# Substitutions in a minibinder against a bacterial hydroxyacylglutathione hydrolase

The binder covers a largely hydrophobic patch of β-strands on a bacterial hydroxyacylglutathione hydrolase, along with the more polar loops around it. Its 71 residues present two helices and their connecting loop to this surface. All structures and binding effects described here are computed, not measured.

Target sequence: MEILDTPGHTFCHVCLLLVENQKPKAIFTGDTIFNAGVGNCHGGGDPRVLAKTILEQFYPLEEEILLYPGHDYLETNLKFTLSLDPSNQDAIRTLEECSRLSKNVEFLTTDLGKERKINTFFQCDKPSFELRKNVSKKISSKQLPENDPISFFIFLRSLRDQW

Starting binder: SLREALEEAEEEFEERIRFGRAVKRKMLREFPGSESMQRQIRQAMALKARMLRAEYRRERRRIRRAARRAR

Backbone model:
């Protein structure tokens, strides 16, 4: 078990990486990453620090690594994804799957490969045309820097806070 | 009210603990033949539970301080 220093949600947040035969298999992400979302920064965190944590530590990880958050926010977070990226077929299918589950009894597990498809905070380096367009419409400046994933992430975090 | 805020914090903490137990059970089923993974799952969930309790104790103190200042 490896402890990852993952500040952003709070200054002192850590994630726990489980490794078998030198291969990462699973991550307990607490409140840093949720299914289809990420943690907020209201409890002493910083959105820029969170963006760096996600982009530098989680974007490079292998797609098969299973993700275990501290809360089940998948259904709510998928609705946020679809509010900005309504043609996202992976998010549509996953939301339909959530609606068939027995609430408070069942939850879905995702890996990082699936998160890259349904989680807008994992798409800040290469957002779809629809996602980029809709984020641009909702920020008052309309000046999203090109090739600036950190700024895109920070704007997404702001949109989710207001959502 | 102070009582309502403390009750909300306790309910949040208990829900997080319950969810962690459900995660632990699901993970143990996903790695049934790996003693290494099962040991790590148990260690990780125990550590997360300790961190959650520490956070909860800090939140209760914060709520009580805020209520005293509001008087």
């Amino acid at each position: 078990m490896e402890i990852l220093d993952t500040p952003g949600h709070t200054f002192c947040h850590v994630c726990l990486l489980l490794v078998e035969n030198q291969k990462p298999k699973a991550i307990f992400t607490g409140d840093t990453i949720f299914n289809a979302g990420v943690g907020n920064c209201h409890g002493g965190g910083d959105p820029r620090v969170l963006a760096k944590t996600i982009l530098e530590q989680f974007y490079p990880l292998e797609e098969e690594i299973l993700l275990y958050p501290g809360h089940d926010y998948l259904e709510t977070n998928l609705k946020f994804t679809l509010s900005l990226d309504p043609s996202n077929q992976d998010a549509i299918r996953t939301l339909e799957e959530c609606s068939r589950l027995s609430k408070n009894v069942e939850f879905l597990t995702t890996d990082l490969g699936k998160e890259r498809k349904i989680n807008t905070f994992f798409q800040c380096d290469k957002p779809s045309f629809e996602l980029r367009k809709n984020v641009s419409k909702k920020i008052s400046s309309k000046q999203l820097p090109e090739n600036d994933p950190i700024s895109f992430f920070i704007f997404l975090r702001s949109l989710r806070d207001q959502w | 009210s102070l009582r309502e805020a403390l009750e909300e914090a306790e309910e949040e903490f208990e829900e997080r603990i319950r969810f962690g137990r459900a995660v632990k059970r699901k993970m143990l089923r996903e790695f049934p033949g790996s003693e290494s993974m099962q040991r790590q799952i148990r260690q990780a969930m125990a550590l997360k539970a300790r961190m959650l309790r520490a956070e909860y104790r800090r939140e209760r103190r914060r709520i009580r301080r805020a209520a005293r200042r509001a008087r």

Each design derives from the template, the best binder up to that point, which is initially the starting sequence.

## Design 1: V23F + S36A + M37R + A44E

Binder V23 and A44 both touch target F28, while M37 lies against target L18, E20 and K25, and S36 grazes target V19. The substitutions likely disfavor complex formation strongly. No reliable binding mode emerges, possibly because added bulk and charge suit the hydrophobic strands poorly.

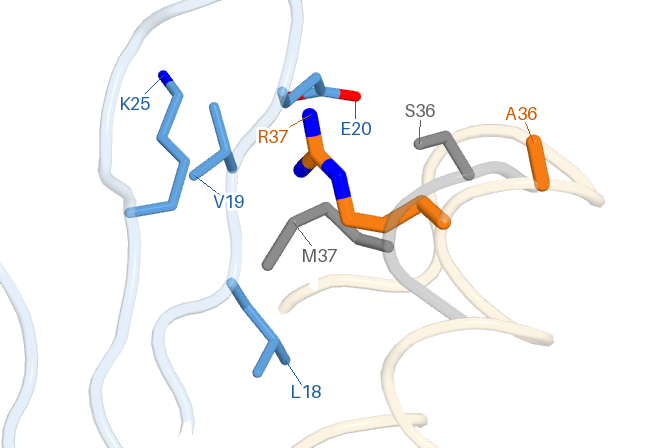
M37R and S36A are overlaid on the template's pose near target L18, V19, E20 and K25, with old side chains gray, new ones orange and target residues blue. Here and below, any dashes link polar atoms that lie close in one sampled model; the text follows the consensus of the predictions, so the two can differ.

## Design 2: E12D + R16L + F19N + F31S

Binder E12, R16 and F19 meet target H71, with R16 also salt-bridging target D31 and F19 reaching target G70, D72 and F107. Binder F31 covers target K25 and L66. Relative to the template, this set seems to disfavor complex formation. N19 hydrogen-bonds to target H71, but the packing of both phenylalanines disappears, a plausible cause.

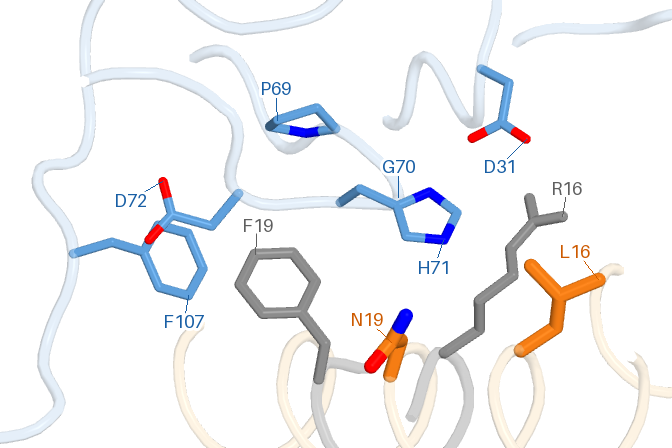
F19N and R16L are shown with target D31, H71 and F107.

## Design 3: K26L + M27Y + S34K + M45I

Binder K26 hydrogen-bonds to target T109 and the F107 backbone, S34 bonds to target E20, and both methionines touch target F28. According to the model, the changes likely diminish binding greatly. The binder cannot be placed with confidence. Leucine cannot form lysine's hydrogen bonds, and tyrosine may crowd the strands.

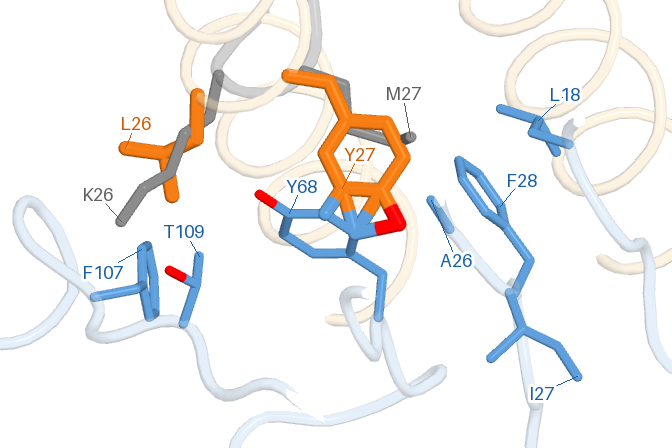
M27Y and K26L appear with target F28, Y68, F107 and T109.

## Design 4: K26L + S34H + A44S

Binder K26 and S34 bond to target T109 and E20, respectively, and A44 rests on target L16 and F28. Built from the template, this variant is predicted to be a much weaker binder. No dependable pose results, perhaps because K26's bonds vanish while a hydroxyl enters a nonpolar site.

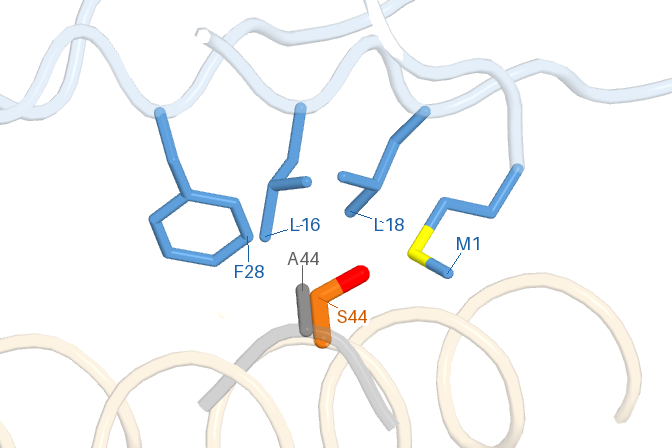
A44S is shown with target L16, L18 and F28.

## Design 5: R16L + F19L + M37R + K48T

Binder R16 and F19 touch target H71, M37 covers target L18, and K48 bonds to the backbone of target V14. Together, the substitutions likely disfavor association strongly. The complex has no settled geometry. Losing the aromatic ring or placing arginine near target K25 could contribute.

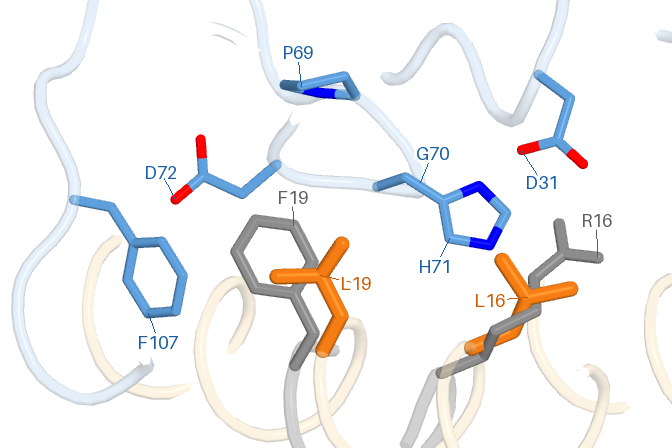
F19L and R16L appear beside target D31, H71 and F107.

## Design 6: K26R + M37Q + Q43M + M45Y

Binder K26 engages target F107 and T109, M37 spans target L18, E20 and K25, Q43 grazes target M1, and M45 touches target F28. Against the template, this combination seems to disfavor complex formation markedly. R26 preserves the hydrogen bonds, but Q37 retains only target L18, and binder E30 and S34 lose their bonds. Disturbance around the binder's loop may be responsible.

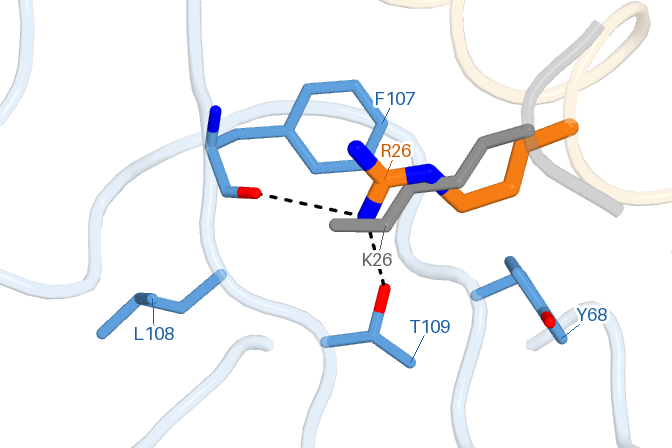
K26R is shown with target Y68, F107 and T109.

## Design 7: F19Q + F31Y + S34T + K48Y

Binder F19 lies between target H71 and F107, F31 and S34 meet target K25 and E20, respectively, and K48 touches target V14 and L16. The model suggests that these changes greatly diminish binding. T34 keeps its bond, Y31 shifts toward target Y68, and Y48 reaches target F28 and G30. Q19 holds only target H71, so lost aromatic packing may outweigh the gains.

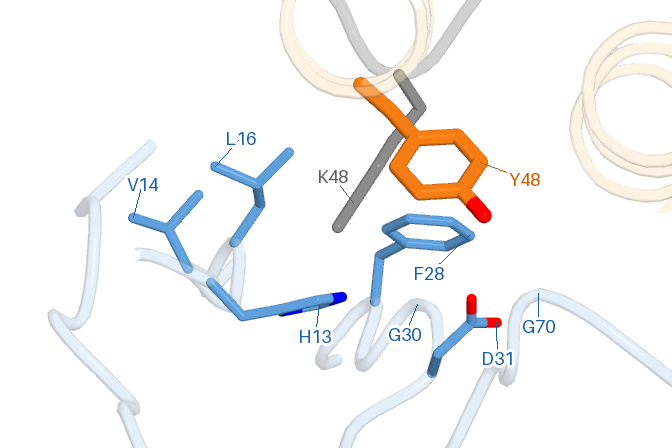
K48Y appears among target V14, L16, F28 and G30.

## Design 8: K26R + E30D + I41V + Q43H

Binder K26 and E30 bond to target T109 and Y68, respectively, while I41 touches target L18 and Q43 grazes target M1. The variant is predicted to bind about as well as the template, which stays. R26 and D30 keep those bonds, V41 draws back from target L18, and H43 settles against target M1. Conserved charge and hydrogen bonding probably explain the tolerance.

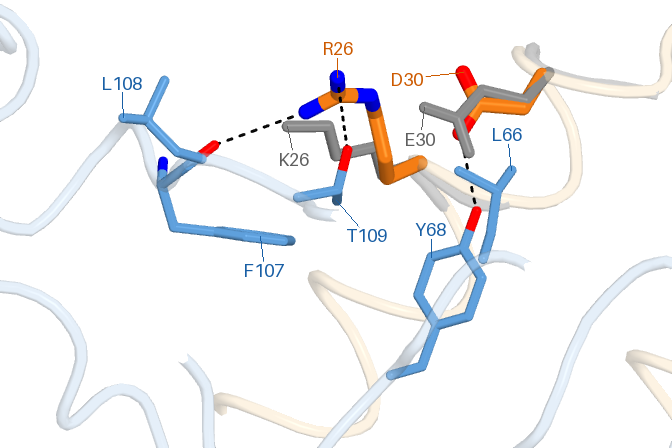
K26R and E30D are shown with target Y68, F107 and T109.

## Design 9: K26F + S36M + Q40M + K48D

Binder K26, Q40 and K48 all hydrogen-bond to the target backbone, Q40 at M1 and V19, and S36 brushes target V19. The substitutions likely disfavor complex formation strongly. No credible pose is found, perhaps because the side chains of F26 and M40 cannot supply those bonds.

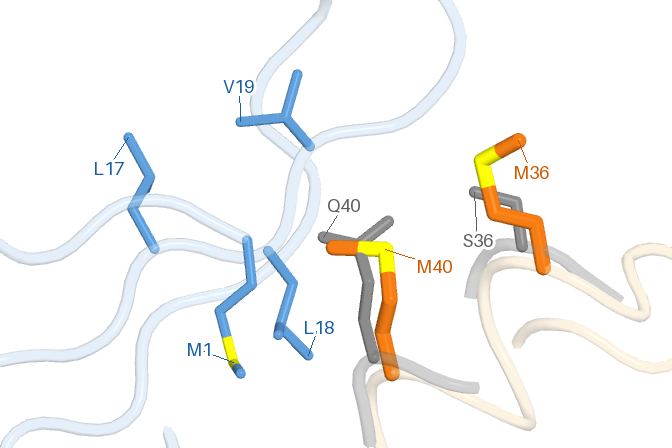
Q40M and S36M appear beside target M1, L18 and V19.

## Design 10: V23I + M27V + F31W + A44L

Binder V23, M27 and A44 surround target F28, and F31 touches target K25 and L66. Relative to the template, this set seems to disfavor association greatly. W31 and L44 broaden their contacts, but I23 loses target F28 and binder K48 disengages. The larger side chains may keep the helices from seating closely.

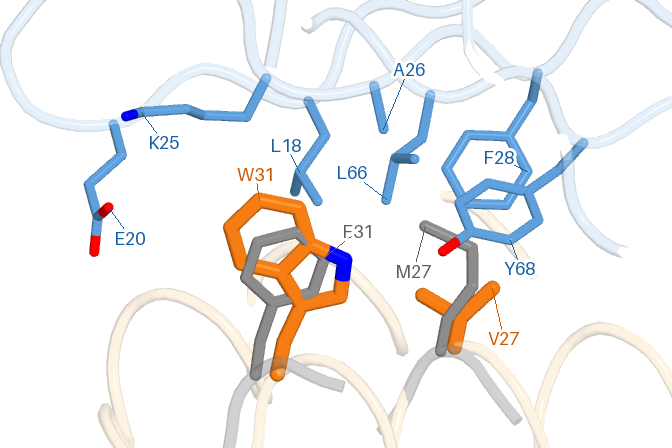
F31W and M27V are shown with target K25, F28, L66 and Y68.

## Design 11: R16G + I17M + A22L

Binder R16 salt-bridges target D31, I17 has no stable target contact, and A22 grazes target F107. According to the model, the changes likely have little effect on binding, and the template is kept. The salt bridge disappears, L22 meets target V105 and F107, and binder E15 bonds to target H71. The bridge appears dispensable, or these gains offset it.

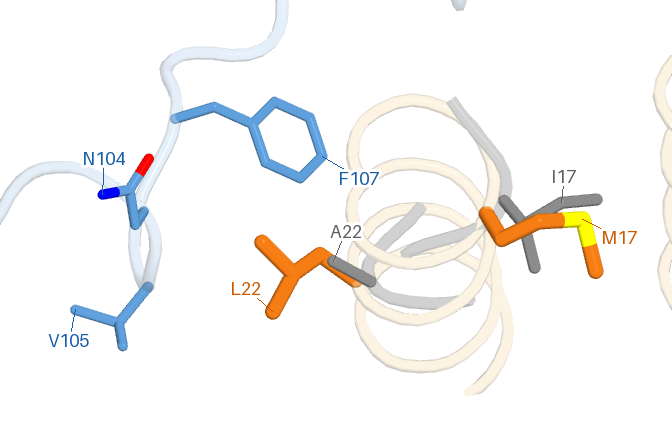
A22L and I17M appear with target N104, V105 and F107.

## Design 12: F19I + M27W + A44W + M45L

Binder F19 rests on the target's H71 loop, while M27, A44 and M45 meet target F28. This variant is expected to bind far more weakly than the template. Its placement is unresolved, and two tryptophans plausibly overfill the space above the strands.

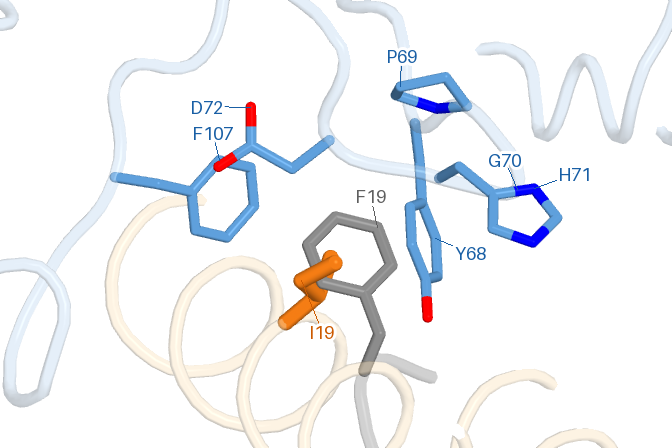
F19I is shown with target G70, H71, D72 and F107.

## Design 13: F19M + K26V + E30Q + M37I

Binder F19 and K26 share target F107, E30 bonds to target Y68, and M37 covers target L18, E20 and K25. The set likely disfavors complex formation strongly. I37 keeps those partners and Q30 adds a bond to target T109, but M19 loses target F107 and V26 makes no hydrogen bonds. A looser hold around target F107 is a likely cause.

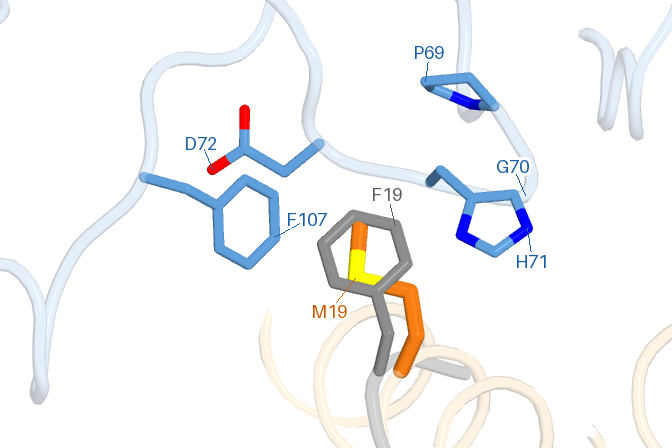
F19M appears with target H71, D72 and F107.

## Design 14: F19N + V23I + M27L + M37F

Binder F19 and V23 touch target F107, M27 meets target F28 and Y68, and M37 covers target L18. Compared with the template, these substitutions seem to disfavor association severely. No trustworthy complex is obtained, so contacts cannot identify the cause.

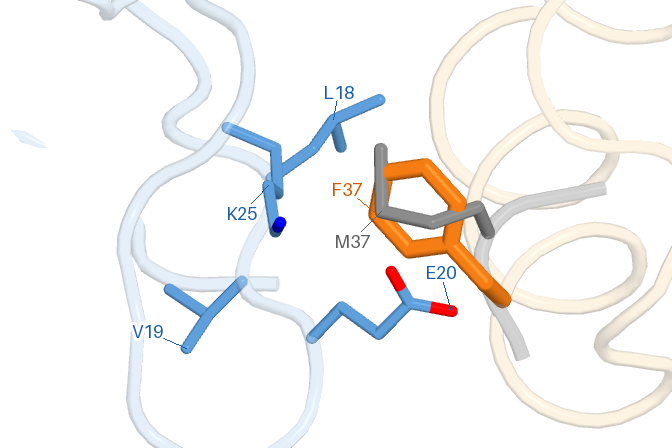
M37F is shown with target L18, E20 and K25.

## Design 15: M27A + I41V + K48S + L52Q

Binder M27 touches target F28 and Y68, I41 meets target L18, K48 bonds to target V14, and L52 has no lasting target contact. The model indicates that the changes likely enhance binding, and this design becomes the template.

A27 keeps target Y68, V41 keeps target L18, S48 gives up the backbone bond, and Q52 grazes target G70. Binder E30, F31 and Q43 gain packing against target L66, A26 and M1, respectively. Smaller side chains may let the helices settle closer, although no substitution can be credited alone.

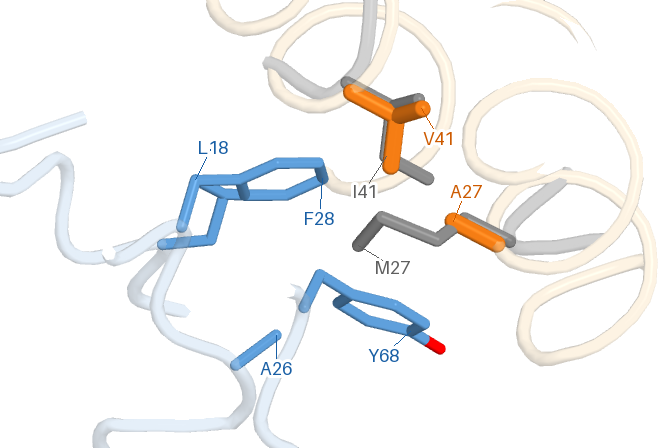
M27A and I41V appear with target L18, A26, F28 and Y68.

## Design 16: V23F + Q40L + Q43M + M51W

Binder V23 touches target F28, Y68 and F107, Q40 and Q43 meet target M1, and M51 lies on target V14. Built from the new template, this variant is predicted to be much the weaker binder. W51 adds target L16, but F23 trades target F28 and F107 for P69, and L40 lacks glutamine's backbone bonds. Crowding and lost anchoring probably both matter.

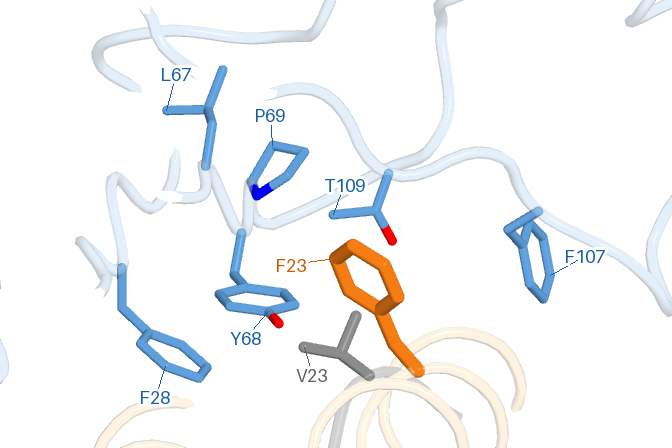
V23F is shown among target F28, Y68, P69 and F107.

## Design 17: E12F + Q40W + Q43W + Q52N

Binder Q40 bonds to target M1 and V19, Q43 touches target M1, and E12 and Q52 skim the target's H71 loop. The substitutions likely disfavor complex formation strongly. F12 meets target H71, while W40 exchanges its bonds for packing that extends to target L16 and F28. Binder M37 loses target E20 and K25, suggesting that the second helix is displaced.

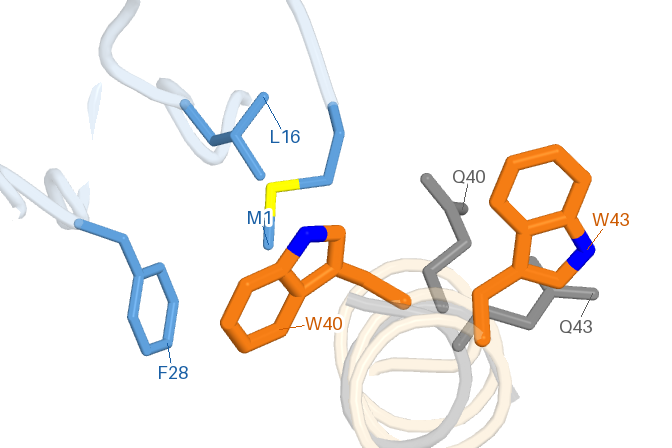
Q40W and Q43W appear with target M1, L16 and F28, with the template overlaid on the new pose.

## Design 18: F19L + K26W + M37R

Binder F19 and K26 contact target F107, and M37 spans target L18, E20 and K25. Relative to the template, this set seems to disfavor complex formation greatly. No clear binding mode remains, possibly because aromatic packing, hydrogen bonds and a nonpolar contact are disturbed together.

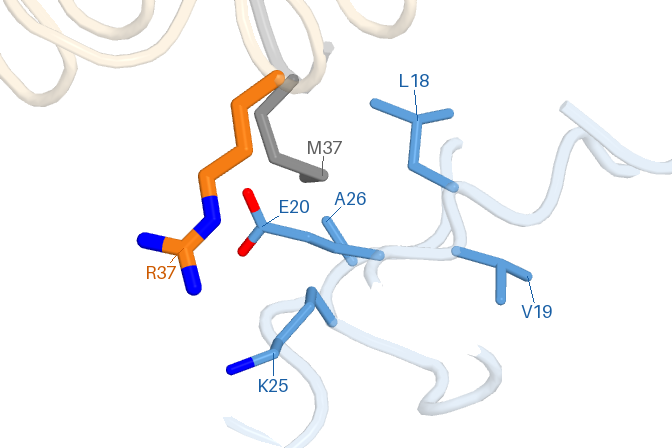
M37R is overlaid on the template's pose beside target L18, E20 and K25.

## Design 19: R16G + M45S + M51Q

Binder R16 salt-bridges target D31, M45 touches target F28, and M51 rests on target V14. According to the model, the changes likely enhance binding, and all are carried forward.

Q51 lies against target H13 and hydrogen-bonds to it and to the target V14 backbone. G16 and S45 make only faint contact, and binder E55 approaches the like-charged target D31. The new amide bonds may outweigh that repulsion, but their effect is not isolated.

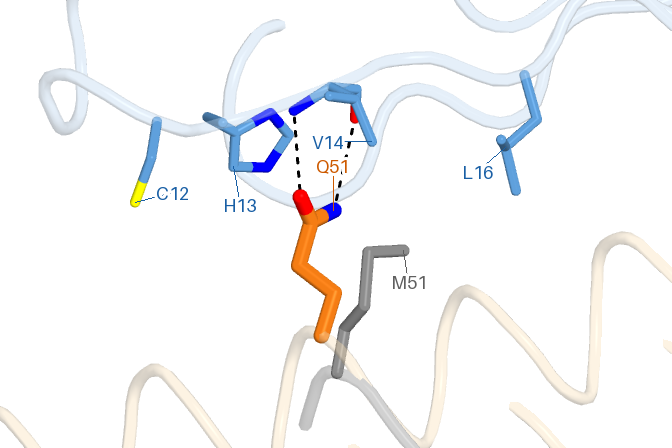
M51Q is shown with target C12, H13, V14 and L16.

## The final binder: R16G + M27A + I41V + M45S + K48S + M51Q + L52Q

Design 19, which includes the substitutions of design 15, is the best overall. It is predicted to bind far better than the starting binder, and its interface is modelled with confidence.

Final sequence: SLREALEEAEEEFEEGIRFGRAVKRKALREFPGSESMQRQVRQASALSARQQRAEYRRERRRIRRAARRAR

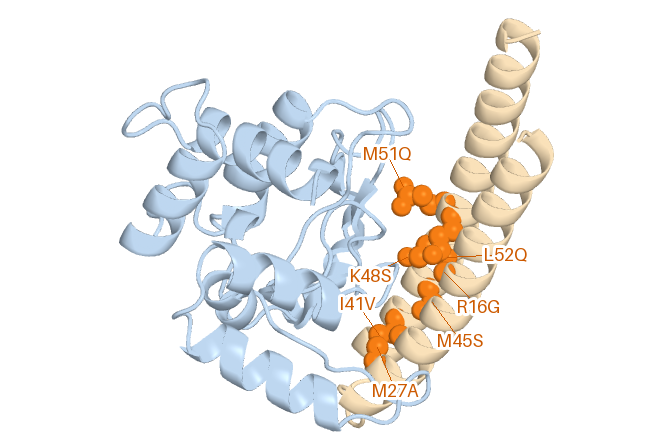
The final complex shows the target in pale blue and the binder in pale orange, with side chains that differ from the start as orange spheres.

## What the predictions favor

Because substitutions come in groups, preferences at single positions are inferences. On the binder's first helix, the predictions favor aromatic F19 between target H71 and F107, and compact V23 against target F28 and Y68. They also favor a long, basic hydrogen-bond donor at 26 and an acidic residue at 30 to bond with target Y68.

In the binder's loop and second helix, they favor F31 and flexible, nonpolar M37 over the strands, with S34 bonding to target E20. Glutamines at 40 and 51 suit the accessible target backbone. Small residues fit at 27, 44, 45 and 48, and valine suffices at 41, while the binder's R16 salt bridge and K48 backbone bond appear expendable.

The predictions argue against replacing binder F19, M37 or Q40, making position 26 hydrophobic, or exchanging A44 for anything larger or polar. Added bulk around target F28 is consistently found in poorer designs, even when it creates new contacts.